# Fitting a minibinder to a bacterial endonuclease

A leucine sits on a loop of this target, an endonuclease from the Terrabacteria group, offering an oily knob on a surface rich in arginine and lysine. The starting design, a 66-residue minibinder, lays two helices around that leucine and meets the nearby positive charges with acidic side chains.

Target sequence: MKHYVKSNIANARGMRSHMTPWELKLWNGFLRRQSVRFRRQAPLLGFIADFYCAKAKLIIEIDGGGHFDAVQHRYDENRTRVFEQAGIEVLRFTNLDVDTNFDGVCERIESRLLERMEQVWDKR

Starting binder sequence: QNPEEGYLDEEELPPESQALYAGLDALSHYIGKNLAPKMSLEEQAELLKKFNALSEAVLDAVEAAQ

The two are predicted to dock like this:
């Protein structure tokens, strides 16, 4: 394995190799095709967001349930509070949403993107 | 056109761009691990806003240089 990435790029980049099938489906099928930039596994002061659009201040998360226990749930609540205080919205979907209602997921994201871009513009 | 499909690897970015992203990632990790736990909610949110503004400026500069 490449070690140079190692010392200088030991961060969110290394985690991108662990994207789930549902995250990959949403990325390849929708998010990477948007006119605004989304980042995958975006670093946000110690938190890692599945996808983040800085221009819209919008995080998209796909929750598989496999990572949720009581400790993880409290940690997620804390990060959500920090994000909300910073004006960042978190939009959450399940793996099932992606599997069974992909078009609905995309429509919801597109709607929030458009609305957030207008709000950010107005509040400059 | 693989970059157009959106997943990242080392070959998608010039070395200097990769170094910039790595620096931002390392800064985020350090702050989140060592400083953020000592901050109030308000302090964390304000620092996050500044980090995001810096990151966006860096990303805009990288894109403009392409």
């Amino acid at each position: 394995m490449k070690h140079y990435v190692k010392s200088n790029i030991a961060n969110a980049r290394g985690m991108r190799s662990h994207m789930t099938p549902w995250e990959l489906k949403l990325w390849n099928g929708f998010l990477r095709r948007q006119s605004v930039r989304f980042r995958r596994q975006a670093p946000l002061l110690g938190f890692i967001a599945d996808f983040y659009c800085a221009k819209a201040k919008l995080i998209i998360e796909i929750d598989g349930g496999g990572h949720f226990d009581a400790v993880q749930h409290r940690y997620d609540e804390n990060r959500t509070r920090v994000f909300e205080q910073a004006g960042i919205e978190v939009l959450r979907f399940t793996n099932l949403d992606v599997d069974t209602n992909f078009d609905g997921v995309c429509e919801r994201i597109e709607s929030r993107l458009l609305e957030r871009m207008e709000q950010v513009w107005d509040k400059r | 056109q693989n970059p157009e499909e959106g997943y990242l690897d080392e070959e998608e970015l010039p070395p200097e761009s990769q170094a910039l992203y790595a620096g931002l990632d390392a800064l985020s990790h350090y702050i989140g691990k060592n400083l953020a736990p000592k901050m109030s909610l308000e302090e964390q949110a304000e620092l996050l806003k500044k980090f995001n503004a810096l990151s966006e400026a860096v990303l805009d500069a990288v894109e403009a240089a392409q």

Every structure and every effect on binding described here comes from computation, not measurement. Each mutant carries one or more replacements in the binder and is compared with the baseline, the best design up to that point.

## Glu5→Tyr/Ala36→Met

Neither Glu5, in the binder's N-terminal loop, nor Ala36, in helix 1, keeps a steady contact with the target. The double mutant is predicted to bind better and becomes the baseline.

The pose shifts, Met36 reaches the target's Leu45, and binder Ser28 gains a hydrogen bond to the backbone of target Leu44. Tyr5 finds no lasting partner. Better burial of Leu45 is a plausible cause, though neither replacement is tested alone.

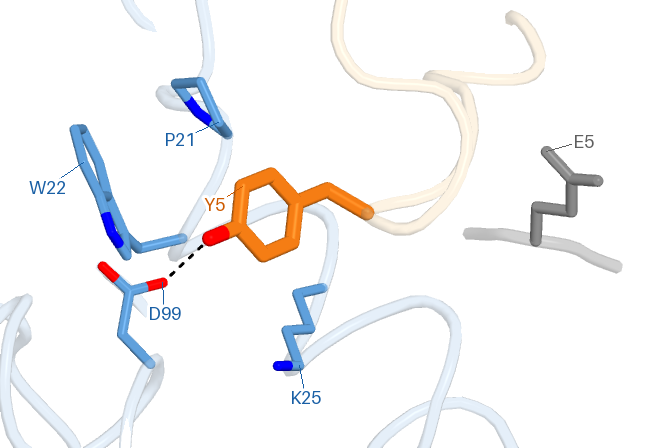
Glu5→Tyr near target Pro21, Trp22, Lys25 and Asp99, with the old binder laid onto the new pose (old side chain gray, new one orange, target residues blue). In every panel, a dashed line is a polar contact in that particular model; the text counts only contacts that most of the models share.

## Asp25→Glu

Asp25, in helix 1, forms a salt bridge with the target's Arg16. Lengthening it leaves the ranking about the same, so the baseline stands. Glu25 keeps the bridge and touches target Ala12 and Pro43, while binder Ser28 loses its bond to target Leu44. Either acid seems able to serve here.

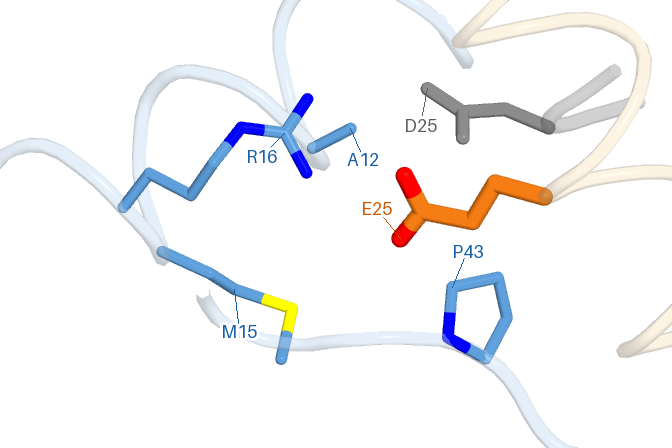
Asp25→Glu beside target Ala12, Met15, Arg16 and Pro43.

## Glu42→Ser

In helix 2, Glu42 only grazes the target's Gln85. Serine brings no clear predicted change and is not kept. Although the pose shifts, Ser42 has the same marginal contact, suggesting that this position contributes little.

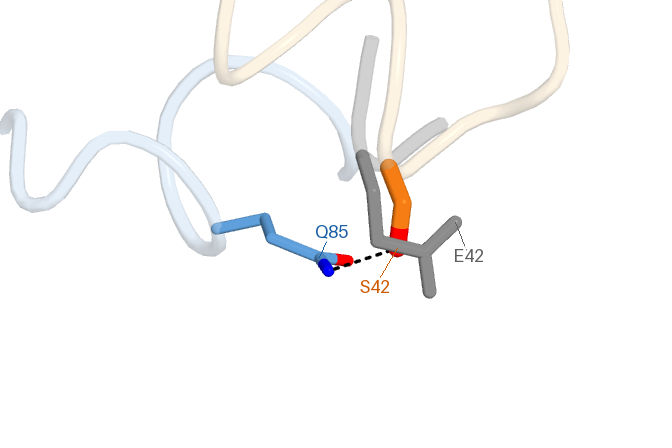
Glu42→Ser next to target Gln85.

## Leu41→Arg/Glu56→Lys

Both positions lie in helix 2: Leu41 rests against target Arg81, Val82 and Gln85, while Glu56 pairs with target Arg37 and Lys55 and touches Ala54. The predicted loss is large, and the mutant is set aside.

No reliable pose emerges, so its contacts cannot be read. Both replacements put positive charge where the target is already positive, making repulsion a likely cause, but their shares cannot be separated.

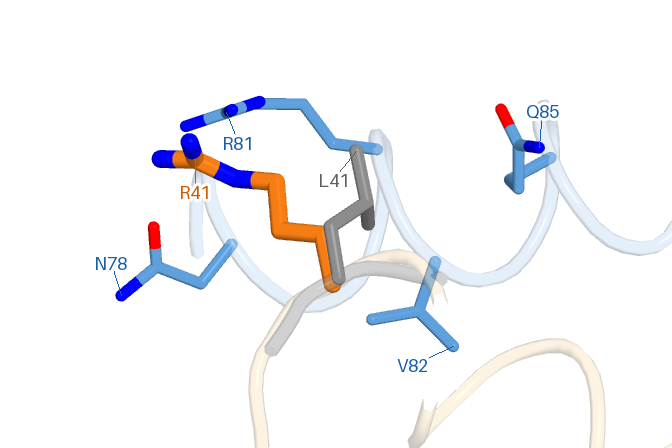
Leu41→Arg, laid onto the earlier design's pose, with target Asn78, Arg81, Val82 and Gln85.

## Leu47→Ala

The binder's Leu47, in helix 2, leans on the target's Leu45. With alanine there, the design ranks higher and becomes the baseline.

Ala47 hardly reaches that leucine, and binder Ser28 and Leu48 give up some contacts. The binder's loop, however, engages: the backbones of Gly6 and Leu8 hydrogen-bond to target Arg32 and Arg37 respectively, and binder Asp9 lies against Arg32. Removing bulk may let the binder settle in a way that suits the loop.

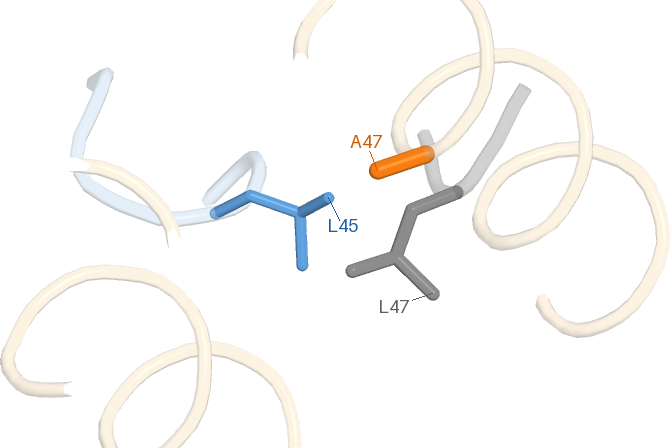
Leu47→Ala opposite target Leu45.

## Glu4→Trp/Glu10→Thr

In the binder's loop, Glu4 brushes target Arg33, and Glu10 forms salt bridges with target Arg16 and Arg39. This mutant is predicted to bind far worse and is dropped.

In a shifted pose, Trp4 meets target Met19, Leu24 and Arg40, but Thr10 has no steady partner, and loop contacts with target Arg32 and Trp27 disappear. The missing charge, a tryptophan drawing the loop elsewhere, or both could be responsible.

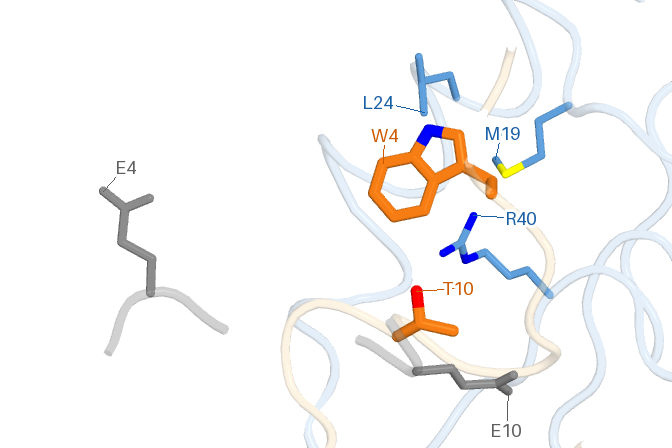
Glu4→Trp/Glu10→Thr with target Met19, Leu24 and Arg40, the old binder laid onto the new pose.

## Glu42→His

Glu42 still sits at the fringe of the interface, just within reach of target Gln85. Histidine ranks about level with it, and glutamate stays. The ring makes the same faint contact, which, together with the serine result, suggests a tolerant position.

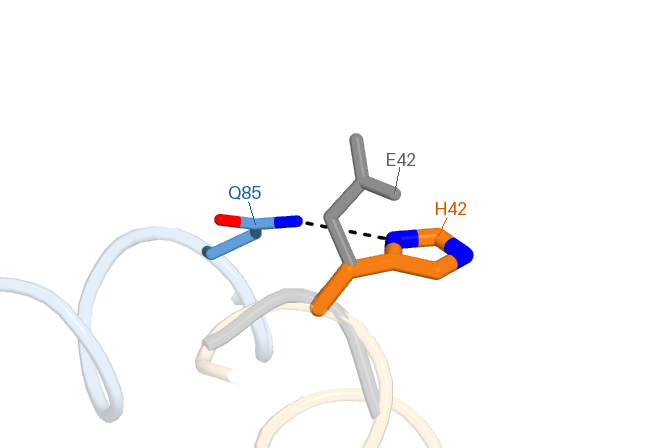
Glu42→His next to target Gln85.

## Asn52→Met

Asn52, in helix 2, lies against the target's Tyr52 and hydrogen-bonds to it. Methionine ranks far lower and is not carried forward.

Met52 touches target Tyr52, Ala54 and Ile88, but the hydrogen bond is gone. The binder's loop also loses bonds to target Leu31, Arg32 and Arg37, although binder Glu56 and Asp60 gain salt bridges to Arg37. Added nonpolar contact apparently cannot substitute for a short, well-placed amide.

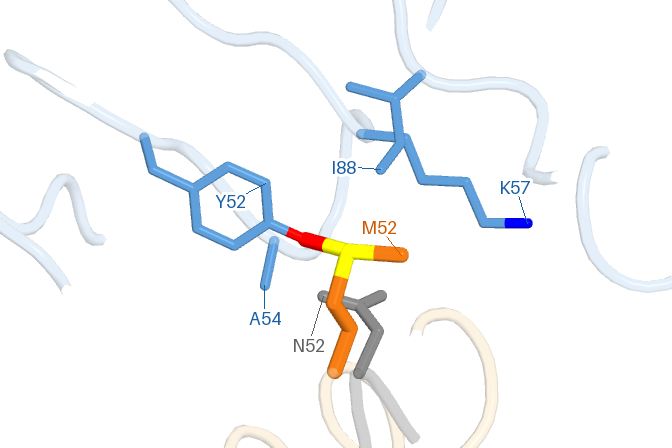
Asn52→Met among target Tyr52, Ala54, Lys57 and Ile88.

## Asp9→Trp

From the binder's loop, Asp9 touches target Arg32 and forms a salt bridge with Arg40. The replacement gives a predicted loss, so aspartate remains.

Trp9 lies against target Trp27 and Arg32 and bonds to the latter's backbone. But the salt bridge is lost, the pose moves, and binder Tyr5, Gly6 and Tyr7 all lose contacts. The large ring probably makes room at its neighbors' expense.

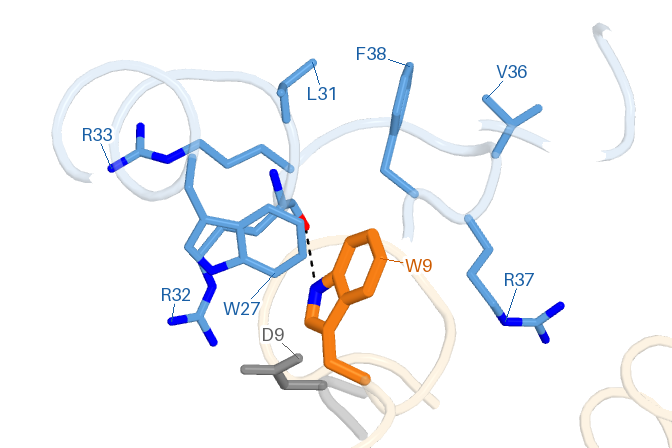
Asp9→Trp near target Trp27, Leu31, Arg32 and Arg37, the old binder laid onto the new pose.

## Tyr5→Asp/Asn52→Gln

The binder's Tyr5 now rests on target Arg32, and its Asn52 hydrogen-bonds to target Tyr52. The pair of replacements is predicted to bind worse, and neither is kept.

Asp5 has no stable contact, Gln52 only skims target Tyr52, and the loop rearranges, with binder Tyr7 taking over from Gly6 in bonding to target Arg32. As with methionine, a longer side chain may fit position 52 poorly, but the loss of Tyr5 could also matter.

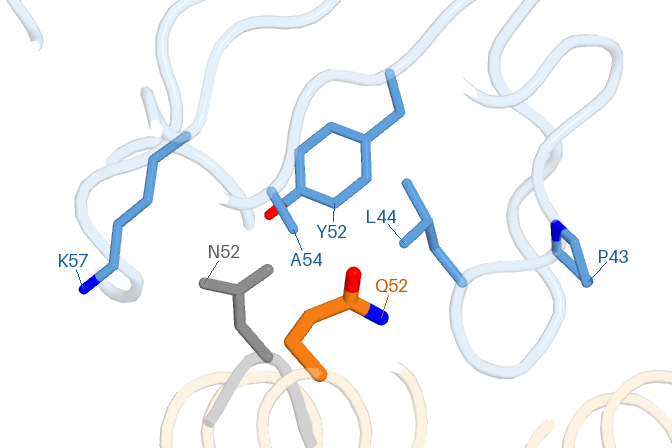
Asn52→Gln with target Pro43, Leu44, Tyr52, Ala54 and Lys57.

## Glu63→Trp

Near the end of helix 2, Glu63 forms a salt bridge with target Arg37. Predicted binding is essentially unchanged by tryptophan, and the baseline holds. Trp63 lies against the same arginine, while the binder's loop trades some contacts for hydrogen bonds from Tyr7 to target Arg32 and Ser35. These exchanges may roughly cancel.

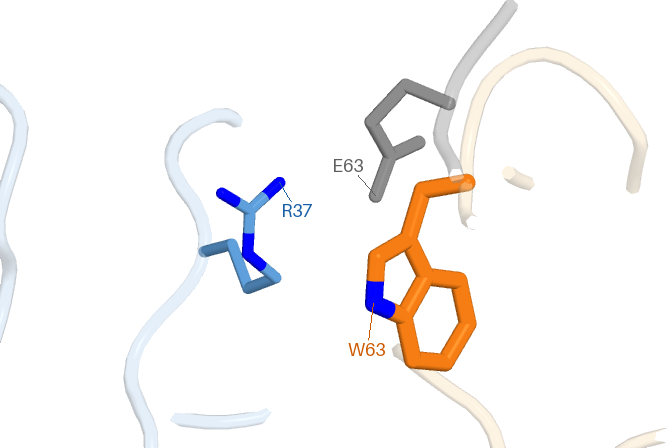
Glu63→Trp beside target Arg37.

## Ala45→Ser

The binder's Ala45, in helix 2, nestles against target Gln85 and Ala86. The serine mutant ranks about the same and is not adopted. Ser45 hydrogen-bonds to target Gln85 and the backbone of Val82, but those bonds may only repay the cost of taking a hydroxyl out of water.

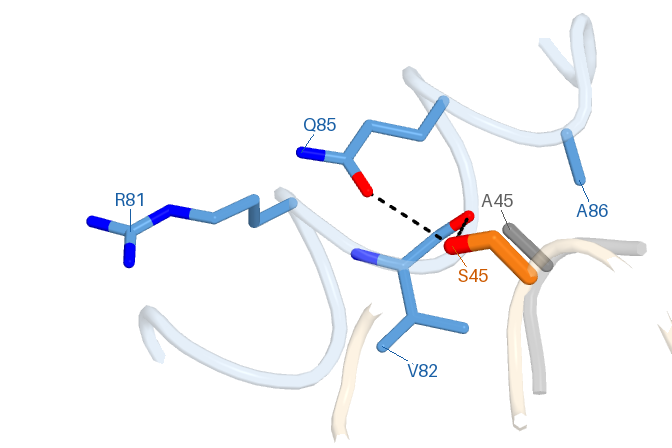
Ala45→Ser facing target Arg81, Val82, Gln85 and Ala86.

## Glu4→Asp/Leu13→Glu

These loop residues make only glancing contacts, Glu4 with target Arg33 and Leu13 with target Arg37. Replacing both produces a large predicted loss, and the baseline is retained.

Neither new acid holds on to the target. The pose shifts, and binder Tyr5, Gly6 and Tyr7 lose contacts with target Arg32 and Trp27, even as helix 2 gains salt bridges. Leu13 might help shape the loop, but the direct contacts do not explain so large an effect.

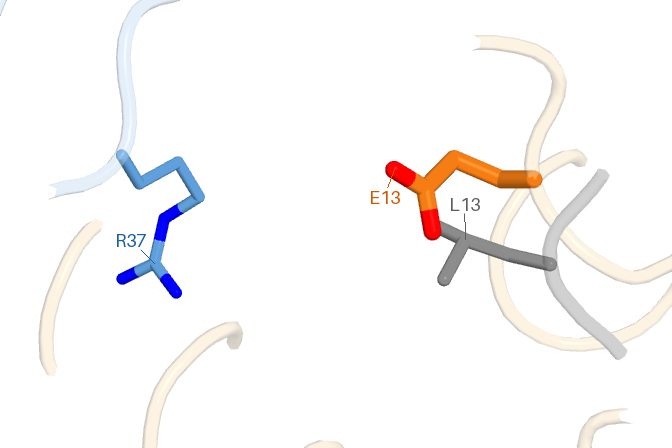
Leu13→Glu near target Arg37.

## Leu59→Asp

Leu59, in helix 2, lies against the target's Arg37 and Lys55. Aspartate brings a predicted gain, and this mutant becomes the baseline.

Asp59 makes only light contact with target Arg37 and Ala54, and binder Asp9 slips off target Arg32. No new salt bridge accounts for the gain. A negative charge may simply suit this positive neighborhood better than leucine does.

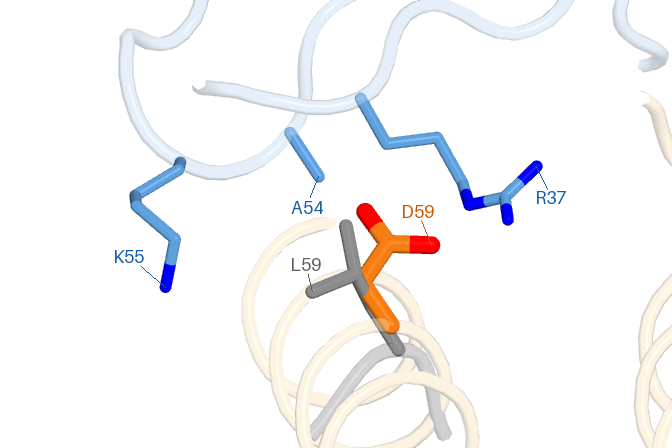
Leu59→Asp with target Arg37, Ala54 and Lys55.

## Tyr21→Trp/Ser55→Val

Tyr21, in helix 1, hydrogen-bonds to target Arg37 and rests on Arg39, while Ser55, in helix 2, touches target Tyr52. The ranking hardly moves, so both original residues stay. Trp21 contacts both arginines without the hydrogen bond, and Val55 meets target Ala54. Small gains and losses elsewhere appear to balance.

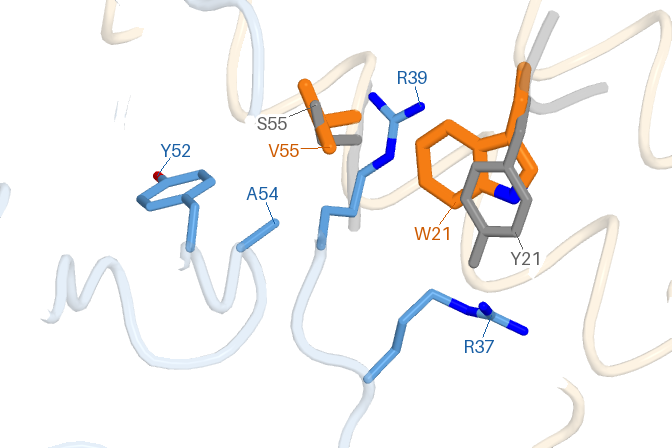
Tyr21→Trp/Ser55→Val with target Arg37, Arg39, Tyr52 and Ala54.

## Tyr30→Trp

Tyr30, in helix 1, has no consistent partner on the target. The mutant is predicted to bind about as well as the baseline, which stays in place. Trp30 finds no partner either, so the larger ring presumably has nothing to add.

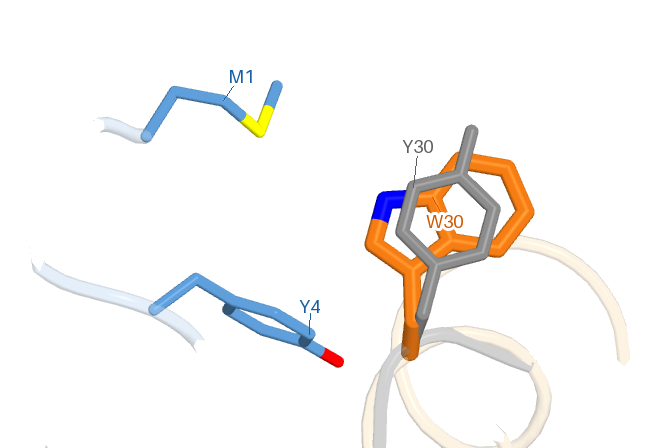
Tyr30→Trp with target Met1 and Tyr4.

## Lys33→His/Phe51→Tyr

Lys33, in helix 1, makes no steady target contact, whereas Phe51, in helix 2, presses against target Leu44 and Leu45. The result is a predicted tie, and neither replacement is kept.

His33 remains unengaged. Tyr51 keeps both leucine contacts and bonds to the backbone of target Pro43, while binder Ser28 loses its bond there. One donor seems merely to replace another.

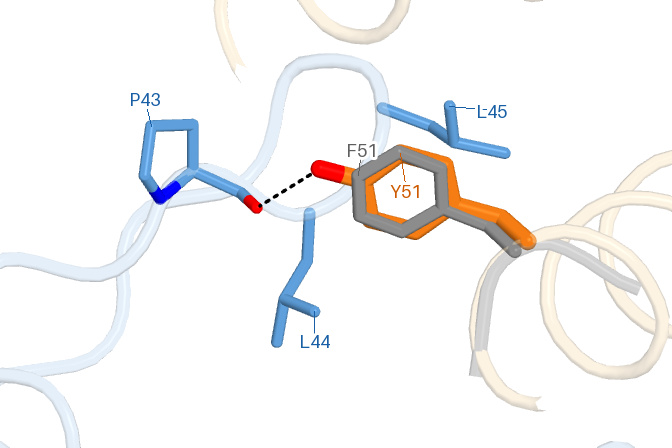
Phe51→Tyr against target Pro43, Leu44 and Leu45.

## His29→Val

His29 is another helix 1 residue without a lasting target contact. Valine ranks alongside it, leaving the baseline unchanged. Val29 just reaches target Pro43, and binder Gln44 picks up a contact with target Val82, apparently too little to matter.

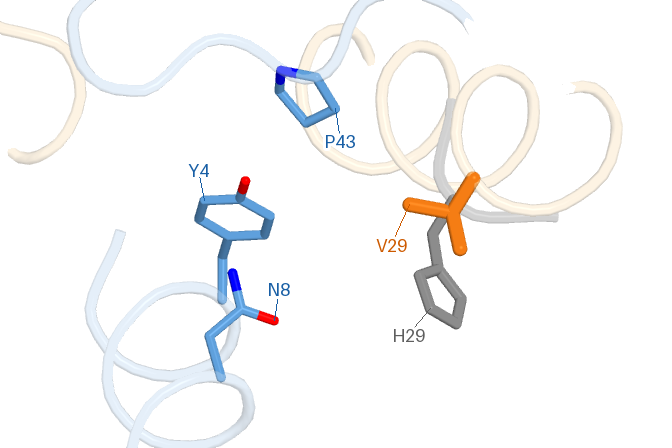
His29→Val near target Tyr4, Asn8 and Pro43.

## Glu5→Tyr/Ala36→Met/Leu47→Ala/Leu59→Asp

The best design overall carries these four replacements. It ranks far higher than the start, and its interface is predicted with confidence.

Final binder sequence: QNPEYGYLDEEELPPESQALYAGLDALSHYIGKNLMPKMSLEEQAEALKKFNALSEAVDDAVEAAQ

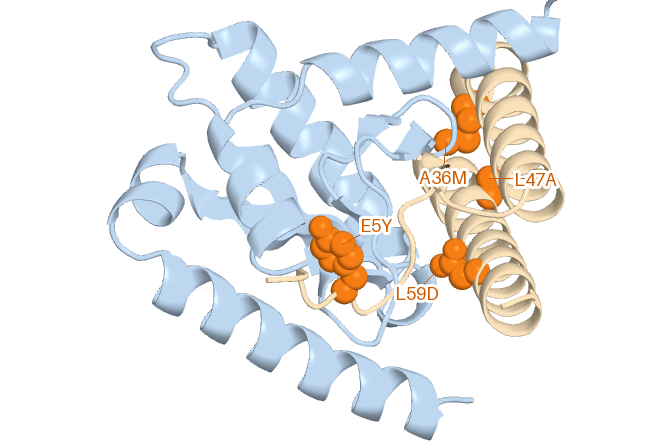
The final complex, with the target pale blue, the binder pale orange and the side chains that differ from the start as orange spheres.

## What this target wants from a binder

The predictions favor a nonpolar cradle for the target's Leu45, built from binder Ile31, Met36, Leu48 and Phe51, with alanine preferred over leucine at position 47. Binder Leu41 and a small residue at position 45 extend this surface onto the target helix bearing Val82 and Gln85. Short polar side chains border the cradle: binder Ser28 bonds to the target's backbone, and binder Asn52 to target Tyr52.

Around that core, the predictions favor acids. Binder Asp9, Glu10, Glu11, Glu12 and Asp25 meet the patch of target Arg16, Arg32, Arg39 and Arg40. Binder Glu56 and Asp60 pair with target Lys55, with aspartate preferred over leucine at nearby position 59. Binder residues 5 to 8 fasten the loop along target Arg32 and Arg37 through backbone hydrogen bonds and tyrosine contacts.

Binder positions 29, 30, 33 and 42 look tolerant but yield no predicted gain. The changes to avoid, though several are seen only in pairs, are positive charges facing the target's basic patches, longer side chains at position 52, and loop replacements that remove salt bridges or pull the loop from its place.